# Mutating a minibinder against a bacterial carboxypeptidase regulatory-like domain-containing protein

Target sequence, possibly one domain of the protein: MPSQPPASLVVDGPLPDQLAMGLVVIRYRAENLRIVPVYGPAALDVSPRIGHIHVTVDDAPWHWADGSGDPLIIQGLPPGPHKVLVQLADPTHKVIDSKTVDLVITTQGGHH

Starting minibinder, 72 residues: MTKEELIKKIIRKFESIKKNYKGSEEYNELVYRTMLAYLPYYLGEAKEKGFSLEEIEKKVKRKMEEMFEFSQ

The two are predicted to dock like this:
């Protein structure tokens, strides 16, 4: 790649009003990388560089990928402390950066 | 963006959330409720664009039912 600044992940804390209702909403952005749902080794050649995020809840043995750029939304966590790992990844799923969001659920919120 | 593109975007997100999940009872509730929580977010986008909310909701919920019927 030509000389570009390193890609990095910025993750905000959960929105407090939604969190009080048991709904986790986390905004994030990538710097020096466009978040898009395009995968595979050929996508490494795209400029400006592209990638996506991985999301893991509470050290679960699985994660999902999200290339939408939309806010991260999570519902259904039981009351108590939780953590959400957000990782910035290139199109081959190699992790570039990561951030952990710690939060506490005080209400088993419902969606109506 | 078209209505069909929005529906495809929503379904792709739900498929990604479900991917690698092996039907563990521990995570069934989290996966299901998280998909449901995304729906009002995307219906708001549809309303802003003047799309039929009923059609989008029907198609998305049908796909969700298929995912959970075949995840056992």
């Amino acid at each position: 790649m030509p000389s570009q600044p390193p890609a990095s992940l910025v993750v905000d804390g959960p929105l407090p009003d939604q969190l009080a209702m048991g709904l986790v909403v986390i905004r994030y952005r990538a710097e020096n990388l466009r978040i898009v749902p395009v995968y595979g080794p050929a996508a490494l050649d795209v400029s400006p560089r592209i990638g996506h995020i991985h999301v893991t809840v509470d050290d679960a043995p699985w994660h999902w990928a999200d290339g939408s750029g939309d806010p991260l939304i999570i519902q259904g966590l039981p009351p108590g402390p939780h953590k959400v790992l957000v990782q910035l990844a290139d199109p081959t799923h190699k992790v570039i950066d990561s951030k952990t969001v710690d939060l506490v659920i005080t209400t088993q919120g419902g969606h109506h | 963006m078209t209505k069909e593109e929005l529906i495809k975007k929503i379904i792709r997100k739900f498929e990604s959330i479900k991917k690698n999940y092996k039907g563990s009872e521990e995570y069934n509730e989290l996966v299901y409720r998280t998909m449901l929580a995304y729906l009002p977010y995307y219906l708001g986008e549809a309303k802003e664009k003047g799309f039929s909310l009923e059609e989008i909701e029907k198609k998305v919920k049908r796909k969700m039912e298929e995912m959970f019927e075949f995840s056992q």

The site combines strands and loops. It offers nonpolar surface at target V57, W62, W64, I73, I74 and L77, and an acidic, polar patch at target D66, S68 and D70. The binder meets it with two helices and the loop between them.

All structures and outcomes here are computed rather than measured, with each mutation's effect inferred from a modelled interface. Each step mutates the working design, meaning the best binder so far. Residues belong to the binder unless labelled as the target's.

## Step 1: K13Q, Y21L, R33F, T34K

What happens when helix 1 loses a charge, the loop loses a ring, and helix 2 gains phenylalanine and lysine?

Result: A large predicted loss, with no reliable placement of the binder. Originally, K13 bonds to target D66 and S68, Y21 rests on target W62, and R33 and T34 cover target I74 to G76. Any of the four mutations could be responsible.

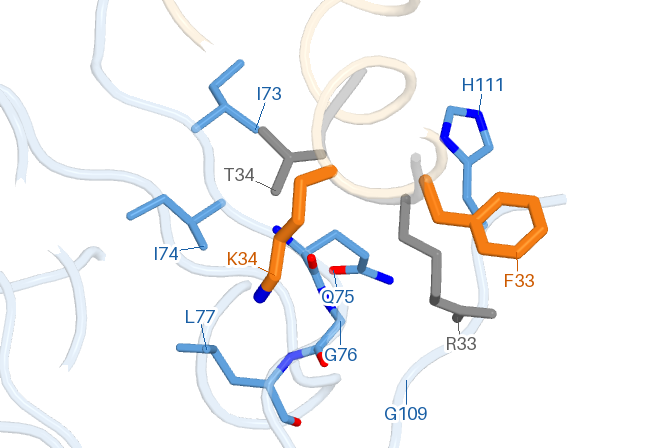
R33F and T34K overlaid on the earlier pose near target I74, Q75 and G76, with old side chains gray, new ones orange and target residues blue. In every panel, a dashed line is a polar contact in that particular model; the description keeps to bonds found in a majority of the models.

## Step 2: I17M, K22P, E26Q, R33E

How does the binder respond to methionine in helix 1, two loop mutations and a charge reversal in helix 2?

Result: It outperforms the start in silico and becomes the working design, carrying all four mutations forward. M17 lies against target W64 as isoleucine does, while positions 22 and 26 make no lasting target contact before or after. E33 keeps arginine's contacts with target Q75 and G76 and adds target H111. A carboxylate may suit that histidine, but its contribution is not isolated.

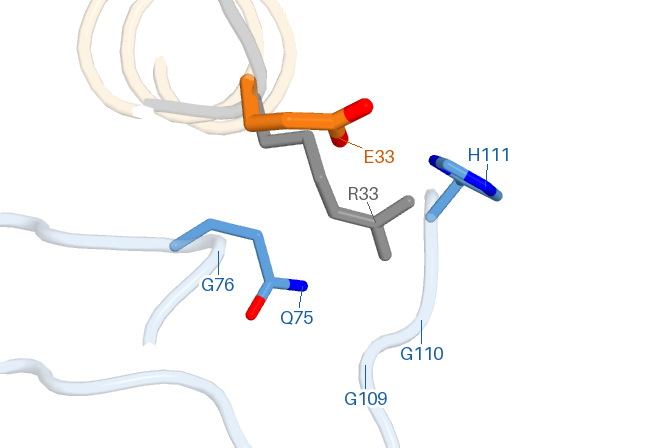
R33E beside target Q75, G76 and H111.

## Step 3: Y27E

What follows when a loop tyrosine becomes glutamate?

Result: The predicted effect is strongly negative. Y27 spreads across target A60, P61 and W62, whereas E27 touches only the tryptophan, with which it forms a hydrogen bond. That bond apparently cannot replace a broad ring covering a nonpolar patch.

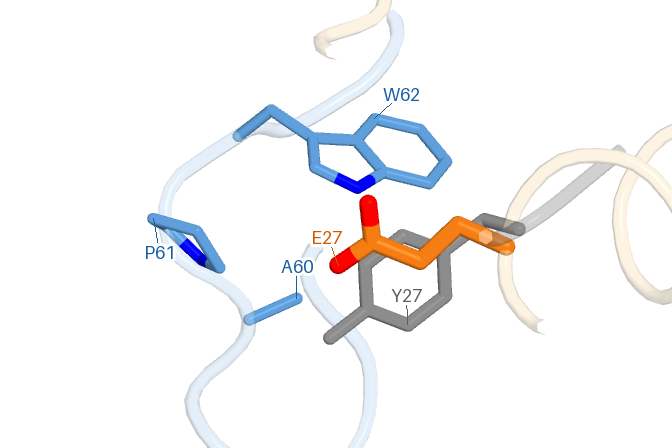
Y27E with target A60, P61 and W62.

## Step 4: K13L

How does leucine compare with lysine at this helix 1 position?

Result: The variant scores far below the working design and cannot be placed with confidence. K13 forms a salt bridge with target D66 and a hydrogen bond to target S68. Leucine's hydrocarbon side chain can make neither, which probably explains the loss.

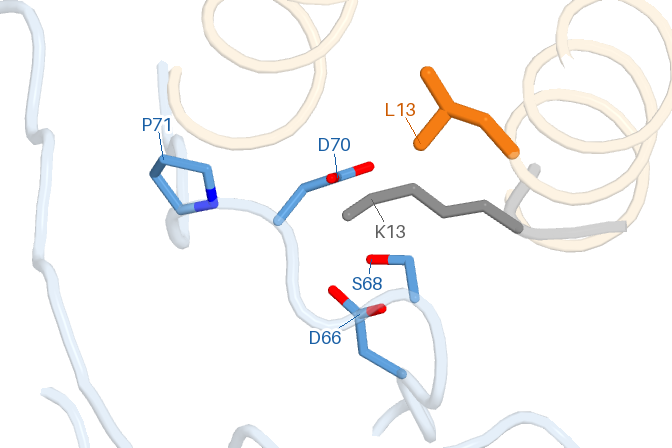
K13L overlaid on the earlier pose near target D66, S68 and D70.

## Step 5: S16N

Does it matter if a helix 1 serine grows into asparagine?

Result: The predicted effect is neutral, and serine stays. S16 donates a hydrogen bond to the backbone of target A65, while N16 only grazes target Y39, W64 and A65. Elsewhere, L36 gains contact with target H111. Either the serine bond contributes little or the new contacts offset its loss.

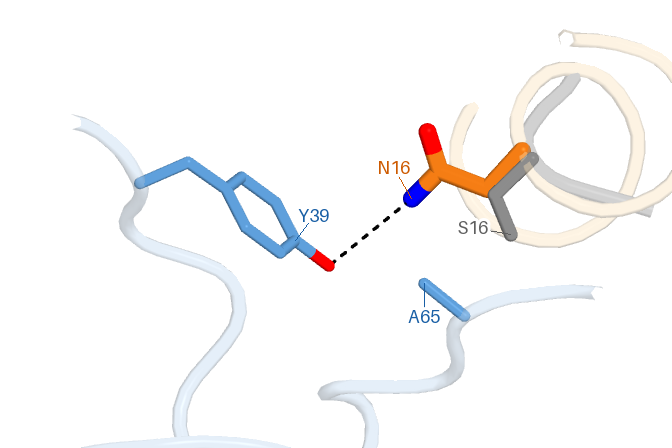
S16N with target Y39 and A65.

## Step 6: K13E, K19F, Y21W, L30S

What comes of a charge reversal, two new aromatic side chains and a serine in helix 2?

Result: The set is predicted to destabilize the complex severely, leaving its arrangement uncertain. E13 would put negative charge beside target D66, and S30 removes a leucine that meets target G76 and L77. Both are plausible causes, though inseparable from the mutations of K19, which brushes target H63, and Y21, which touches target W62.

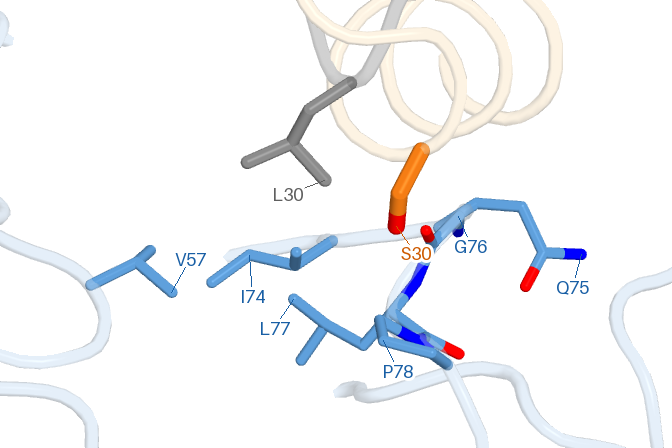
L30S overlaid on the earlier pose near target V57, G76 and L77.

## Step 7: K13R, Y21V, A37R, Y41F

How do two conservative mutations fare alongside a loop valine and a helix 2 arginine?

Result: They underperform heavily in silico, and no dependable pose emerges. R13 retains the charge that pairs with target D66, and F41 retains the ring that lies along target D70, P71 and I73. R37 may crowd target Q75, where alanine fits, and V21 may fall short of target W62, but even the conservative mutations cannot be cleared.

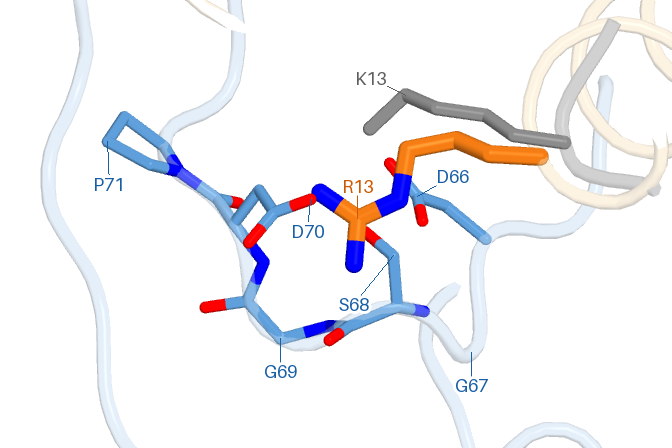
K13R overlaid on the earlier pose near target D66, S68 and D70.

## Step 8: Y42N

What is the effect of exchanging a helix 2 tyrosine for a smaller polar residue?

Result: A large predicted loss, with the binder's position unresolved. Y42 both leans against target D70 and hydrogen-bonds to it. Asparagine can also donate a hydrogen bond, but probably lacks the reach and surface that the ring supplies.

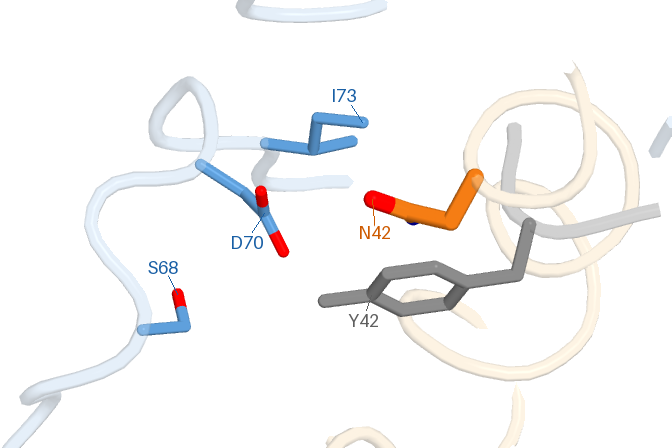
Y42N overlaid on the earlier pose near target S68, D70 and I73.

## Step 9: Y27E, L30T, T34H, A37W

What if positions 27 and 30 become more polar while 34 and 37 grow larger?

Result: The variant falls far below the working design in silico, without a trustworthy pose. Y27E is already costly alone, so little can be concluded about the rest. T30 may offer target L77 less nonpolar surface, and H34 and W37 may crowd target I74 and Q75, where smaller residues sit in the working design.

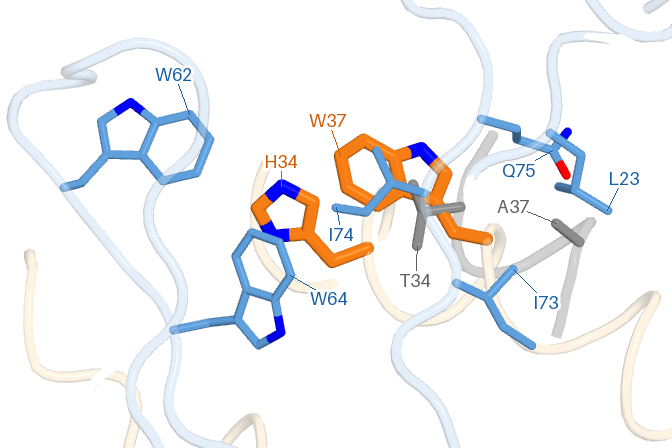
A37W and T34H with target I73, I74 and Q75.

## Step 10: Y27R, A37I, Y38H, E45K

How does replacing two tyrosines combine with a bulkier residue 37 and a charge reversal in helix 2?

Result: The predicted effect is sharply negative, and the docking is uncertain. E45K removes a like charge near target D70, which might be expected to help. However, the set also removes Y27 from target W62 and replaces Y38, which hydrogen-bonds to the backbone of target P71 and I73. Those losses, or added bulk at target Q75, may outweigh any benefit.

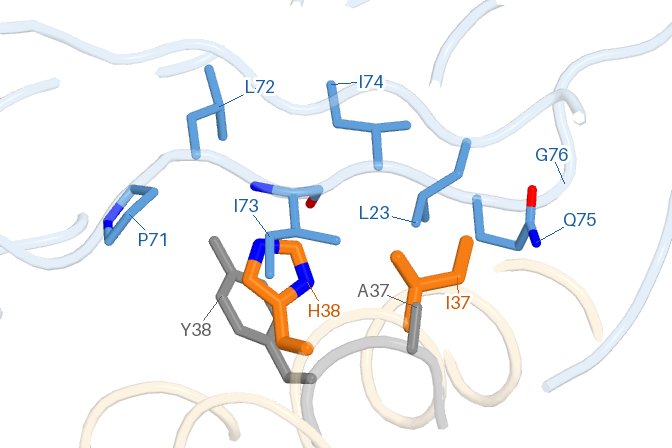
Y38H and A37I overlaid on the earlier pose near target P71, I73 and Q75.

## Step 11: M17L

Does leucine behave differently from methionine in helix 1?

Result: The two score about level, so methionine stays. Both rest against target W64, suggesting that either nonpolar chain serves this ring similarly. A new hydrogen bond from E29 to target Q108 brings no evident gain.

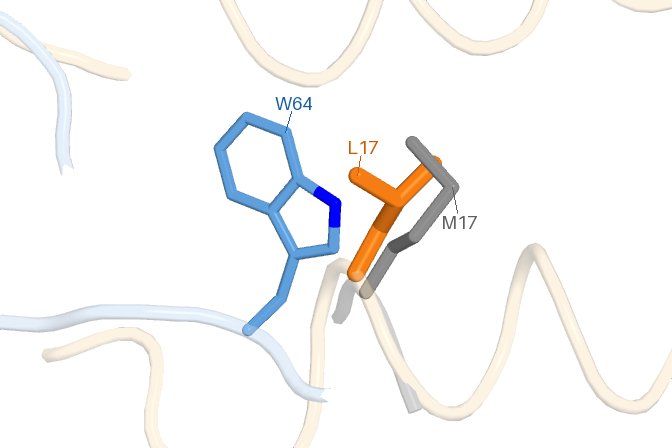
M17L beside target W64.

## Step 12: Y21F, G23S, Y27F, E33R

What happens when both loop tyrosines lose their hydroxyls, a loop glycine becomes serine, and arginine returns at 33?

Result: A predicted loss. F21 no longer holds contact with target W62, and F27 keeps that tryptophan but loses target A60 and P61. R33 trades target Q75, G76 and H111 for a hydrogen bond to target H112. The hydroxyls may help position the rings, or S23, though off the interface, may reshape the loop.

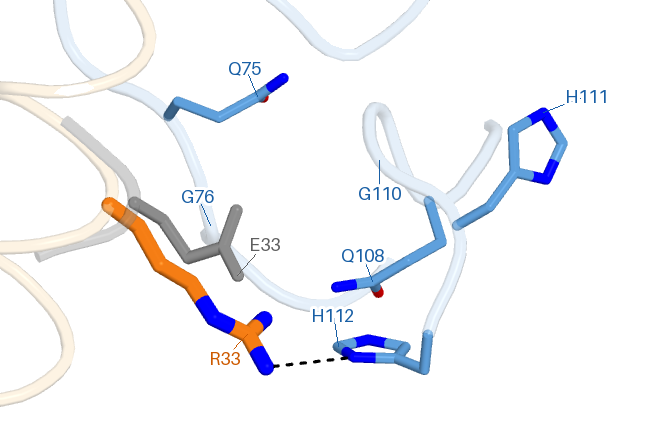
E33R with target Q75, G76, H111 and H112.

## Step 13: M17L, Y21H, Y27R, E33R

How do histidine and arginine fare in the loop, together with leucine at 17 and arginine at 33?

Result: This combination underperforms in silico. H21 keeps target W62 and adds a hydrogen bond to the backbone of target H63, while L17 stays on target W64. However, position 27 loses target A60 and P61, position 33 loses target H111, and V31 leaves target W62. Thinner coverage around that tryptophan may contribute, as in step 12.

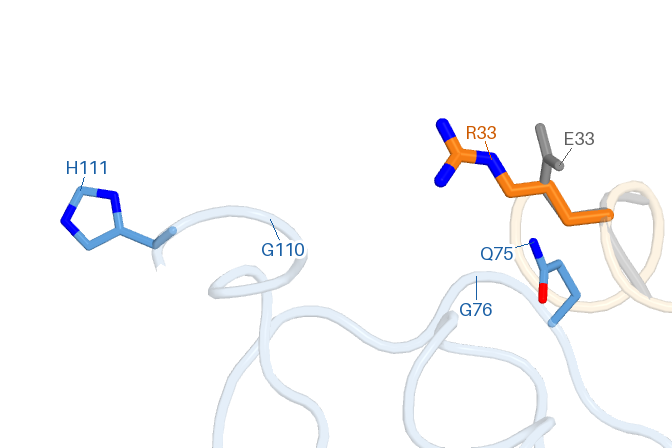
E33R with target Q75, G76, G110 and H111.

## Step 14: L30D

What does aspartate do in place of a similarly sized leucine in helix 2?

Result: It is predicted to destabilize the complex greatly. L30 contacts target G76 and L77, whereas D30 meets target W62 in a shifted pose. Although new contacts form, Y27 loses target A60 and T34 loses its bond to the backbone of target Q75. The cost of burying a charge against nonpolar surface is a likely cause.

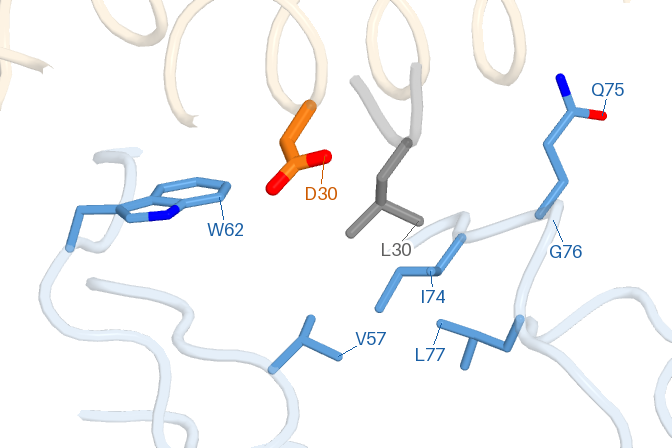
L30D among target V57, W62, G76 and L77.

## Step 15: R12L

What changes when a helix 1 arginine becomes leucine?

Result: There is no appreciable predicted change, and arginine stays. R12 has no persistent target partner, and L12 merely skims target P37. Unlike its neighbour K13, this residue appears peripheral to the interface.

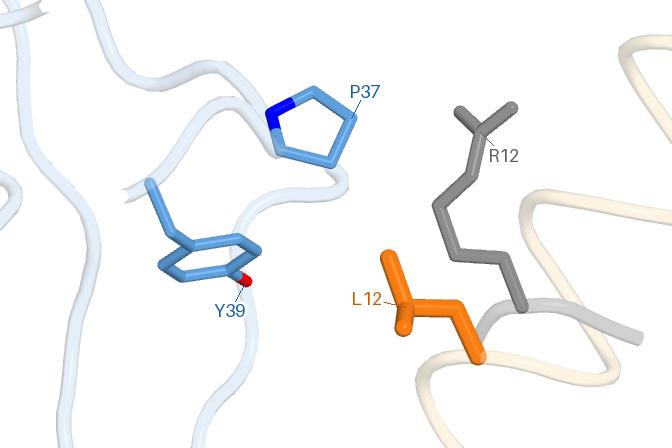
R12L with target P37 and Y39.

## Step 16: M17I

How does the original isoleucine compare with methionine in the current background?

Result: A predicted gain, and I17 joins the working design. The side chain still meets target W64, and the residue's backbone now hydrogen-bonds to target W62. Since leucine gives no gain, isoleucine's branching near the backbone may seat this part of helix 1 more favorably. The gain in step 2 therefore probably comes from among its other mutations.

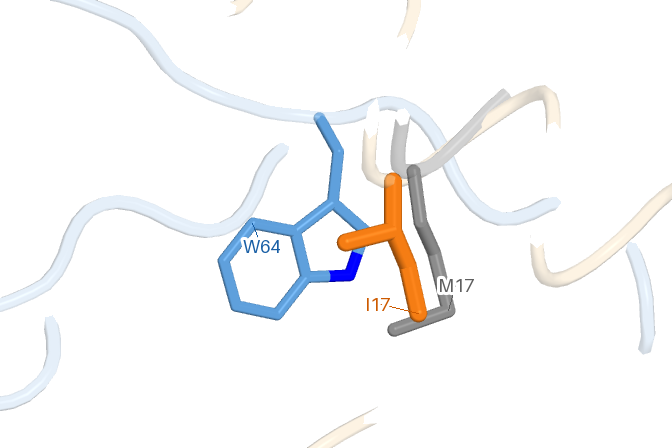
M17I beside target W64.

## Step 17: Y27E

With isoleucine restored, what does glutamate do at loop position 27?

Result: The variant scores far below the working design. E27 retains none of tyrosine's contacts with target A60, P61 and W62. The I17 bond to target W62 also disappears, L30 leaves target V57, and E33 leaves target G110. Y27 thus seems to support the interface beyond its own patch.

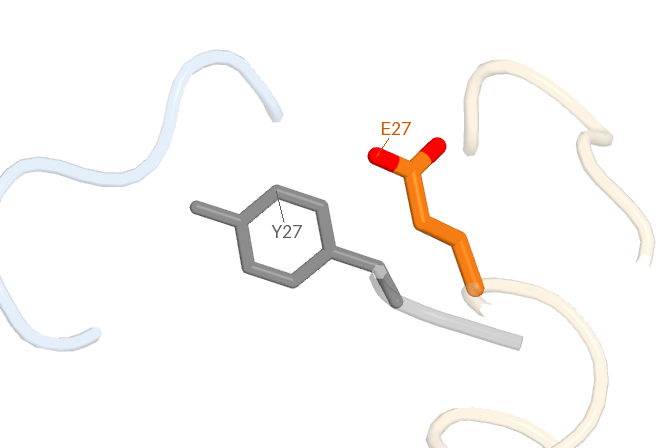
Y27E, with the earlier binder overlaid on the new pose and no target residue drawn.

## Step 18: I7L, I17M, Y21R, L30I

What is the net effect of three nonpolar exchanges in the helices and an arginine in the loop?

Result: Roughly a tie in silico, so the working design stands. Position 7 remains off the interface, 17 and 21 disengage, and I30 keeps target L77 while exchanging target V57 for W64. The pose shifts, and K9 and K13 lose their salt bridges. Binder K63 takes over the bonds to target D66 and S68, which may compensate by supplying the same chemistry.

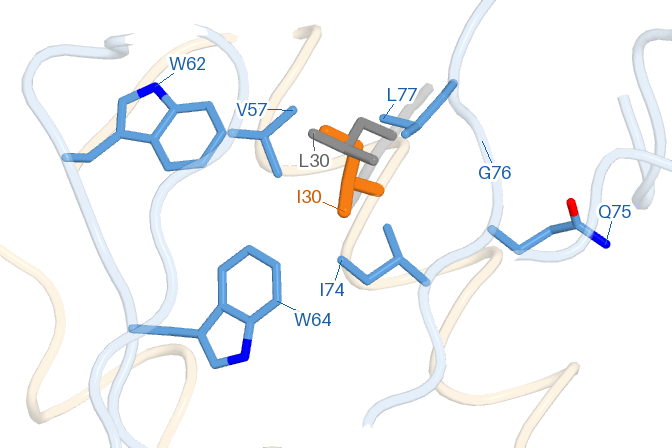
L30I among target V57, W64 and L77.

## Step 19: K13I, L30F, E33K, Y42L

What follows from aliphatic residues at 13 and 42, a ring at 30 and lysine at 33?

Result: A large predicted loss, with no well-defined pose. I13 and L42 cannot reproduce the side-chain bonds to target D66, S68 and D70, and both positions are sensitive when mutated alone. F30 may also crowd target V57 and L77, and K33 may forfeit glutamate's bond to the backbone of target H111. Their separate shares are unknown.

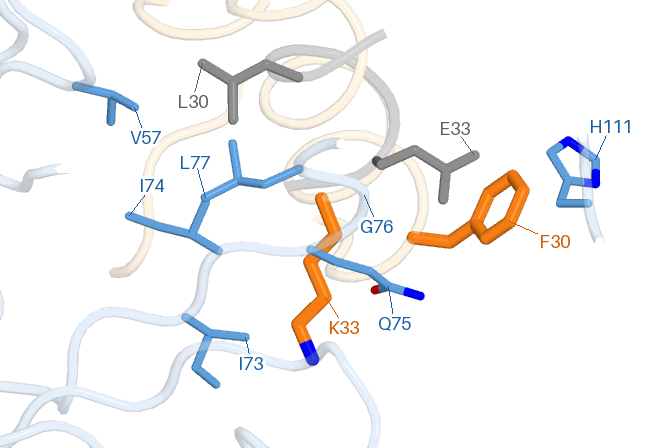
E33K and L30F with target V57, Q75, L77 and H111.

## The final design

The best design is that of step 16. It carries K22P, E26Q and R33E, scores above the start and has a confidently predicted interface, in which P22 also touches target W62.

Final sequence: MTKEELIKKIIRKFESIKKNYPGSEQYNELVYETMLAYLPYYLGEAKEKGFSLEEIEKKVKRKMEEMFEFSQ

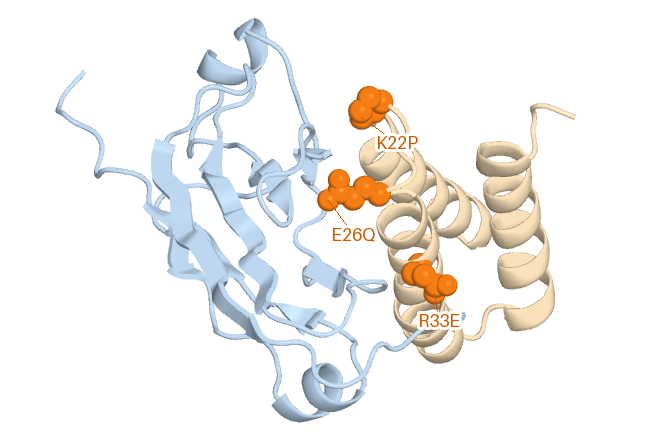
The final complex, with the target pale blue, the binder pale orange and side chains that differ from the start as orange spheres.

## What this target wants from a binder

At the acidic patch, the predictions favor positive charge and hydrogen-bond donors with enough reach: lysine at 13 for target D66 and S68, and tyrosine at 42 for target D70. On the nonpolar surface, they favor tyrosine at 27 across target A60, P61 and W62, isoleucine at 17 against target W64, and an aliphatic residue such as leucine at 30 beside target L77. Single mutations support each of these positions.

Y21, E33, T34, Y38 and Y41 also line the modelled interface, but change only in groups, so their individual value is less certain. Positions 12 and 16 tolerate the mutations tried. The predictions argue against acidic residues at 27 or 30, a nonpolar residue at 13, and a short side chain in place of the tyrosine at 42.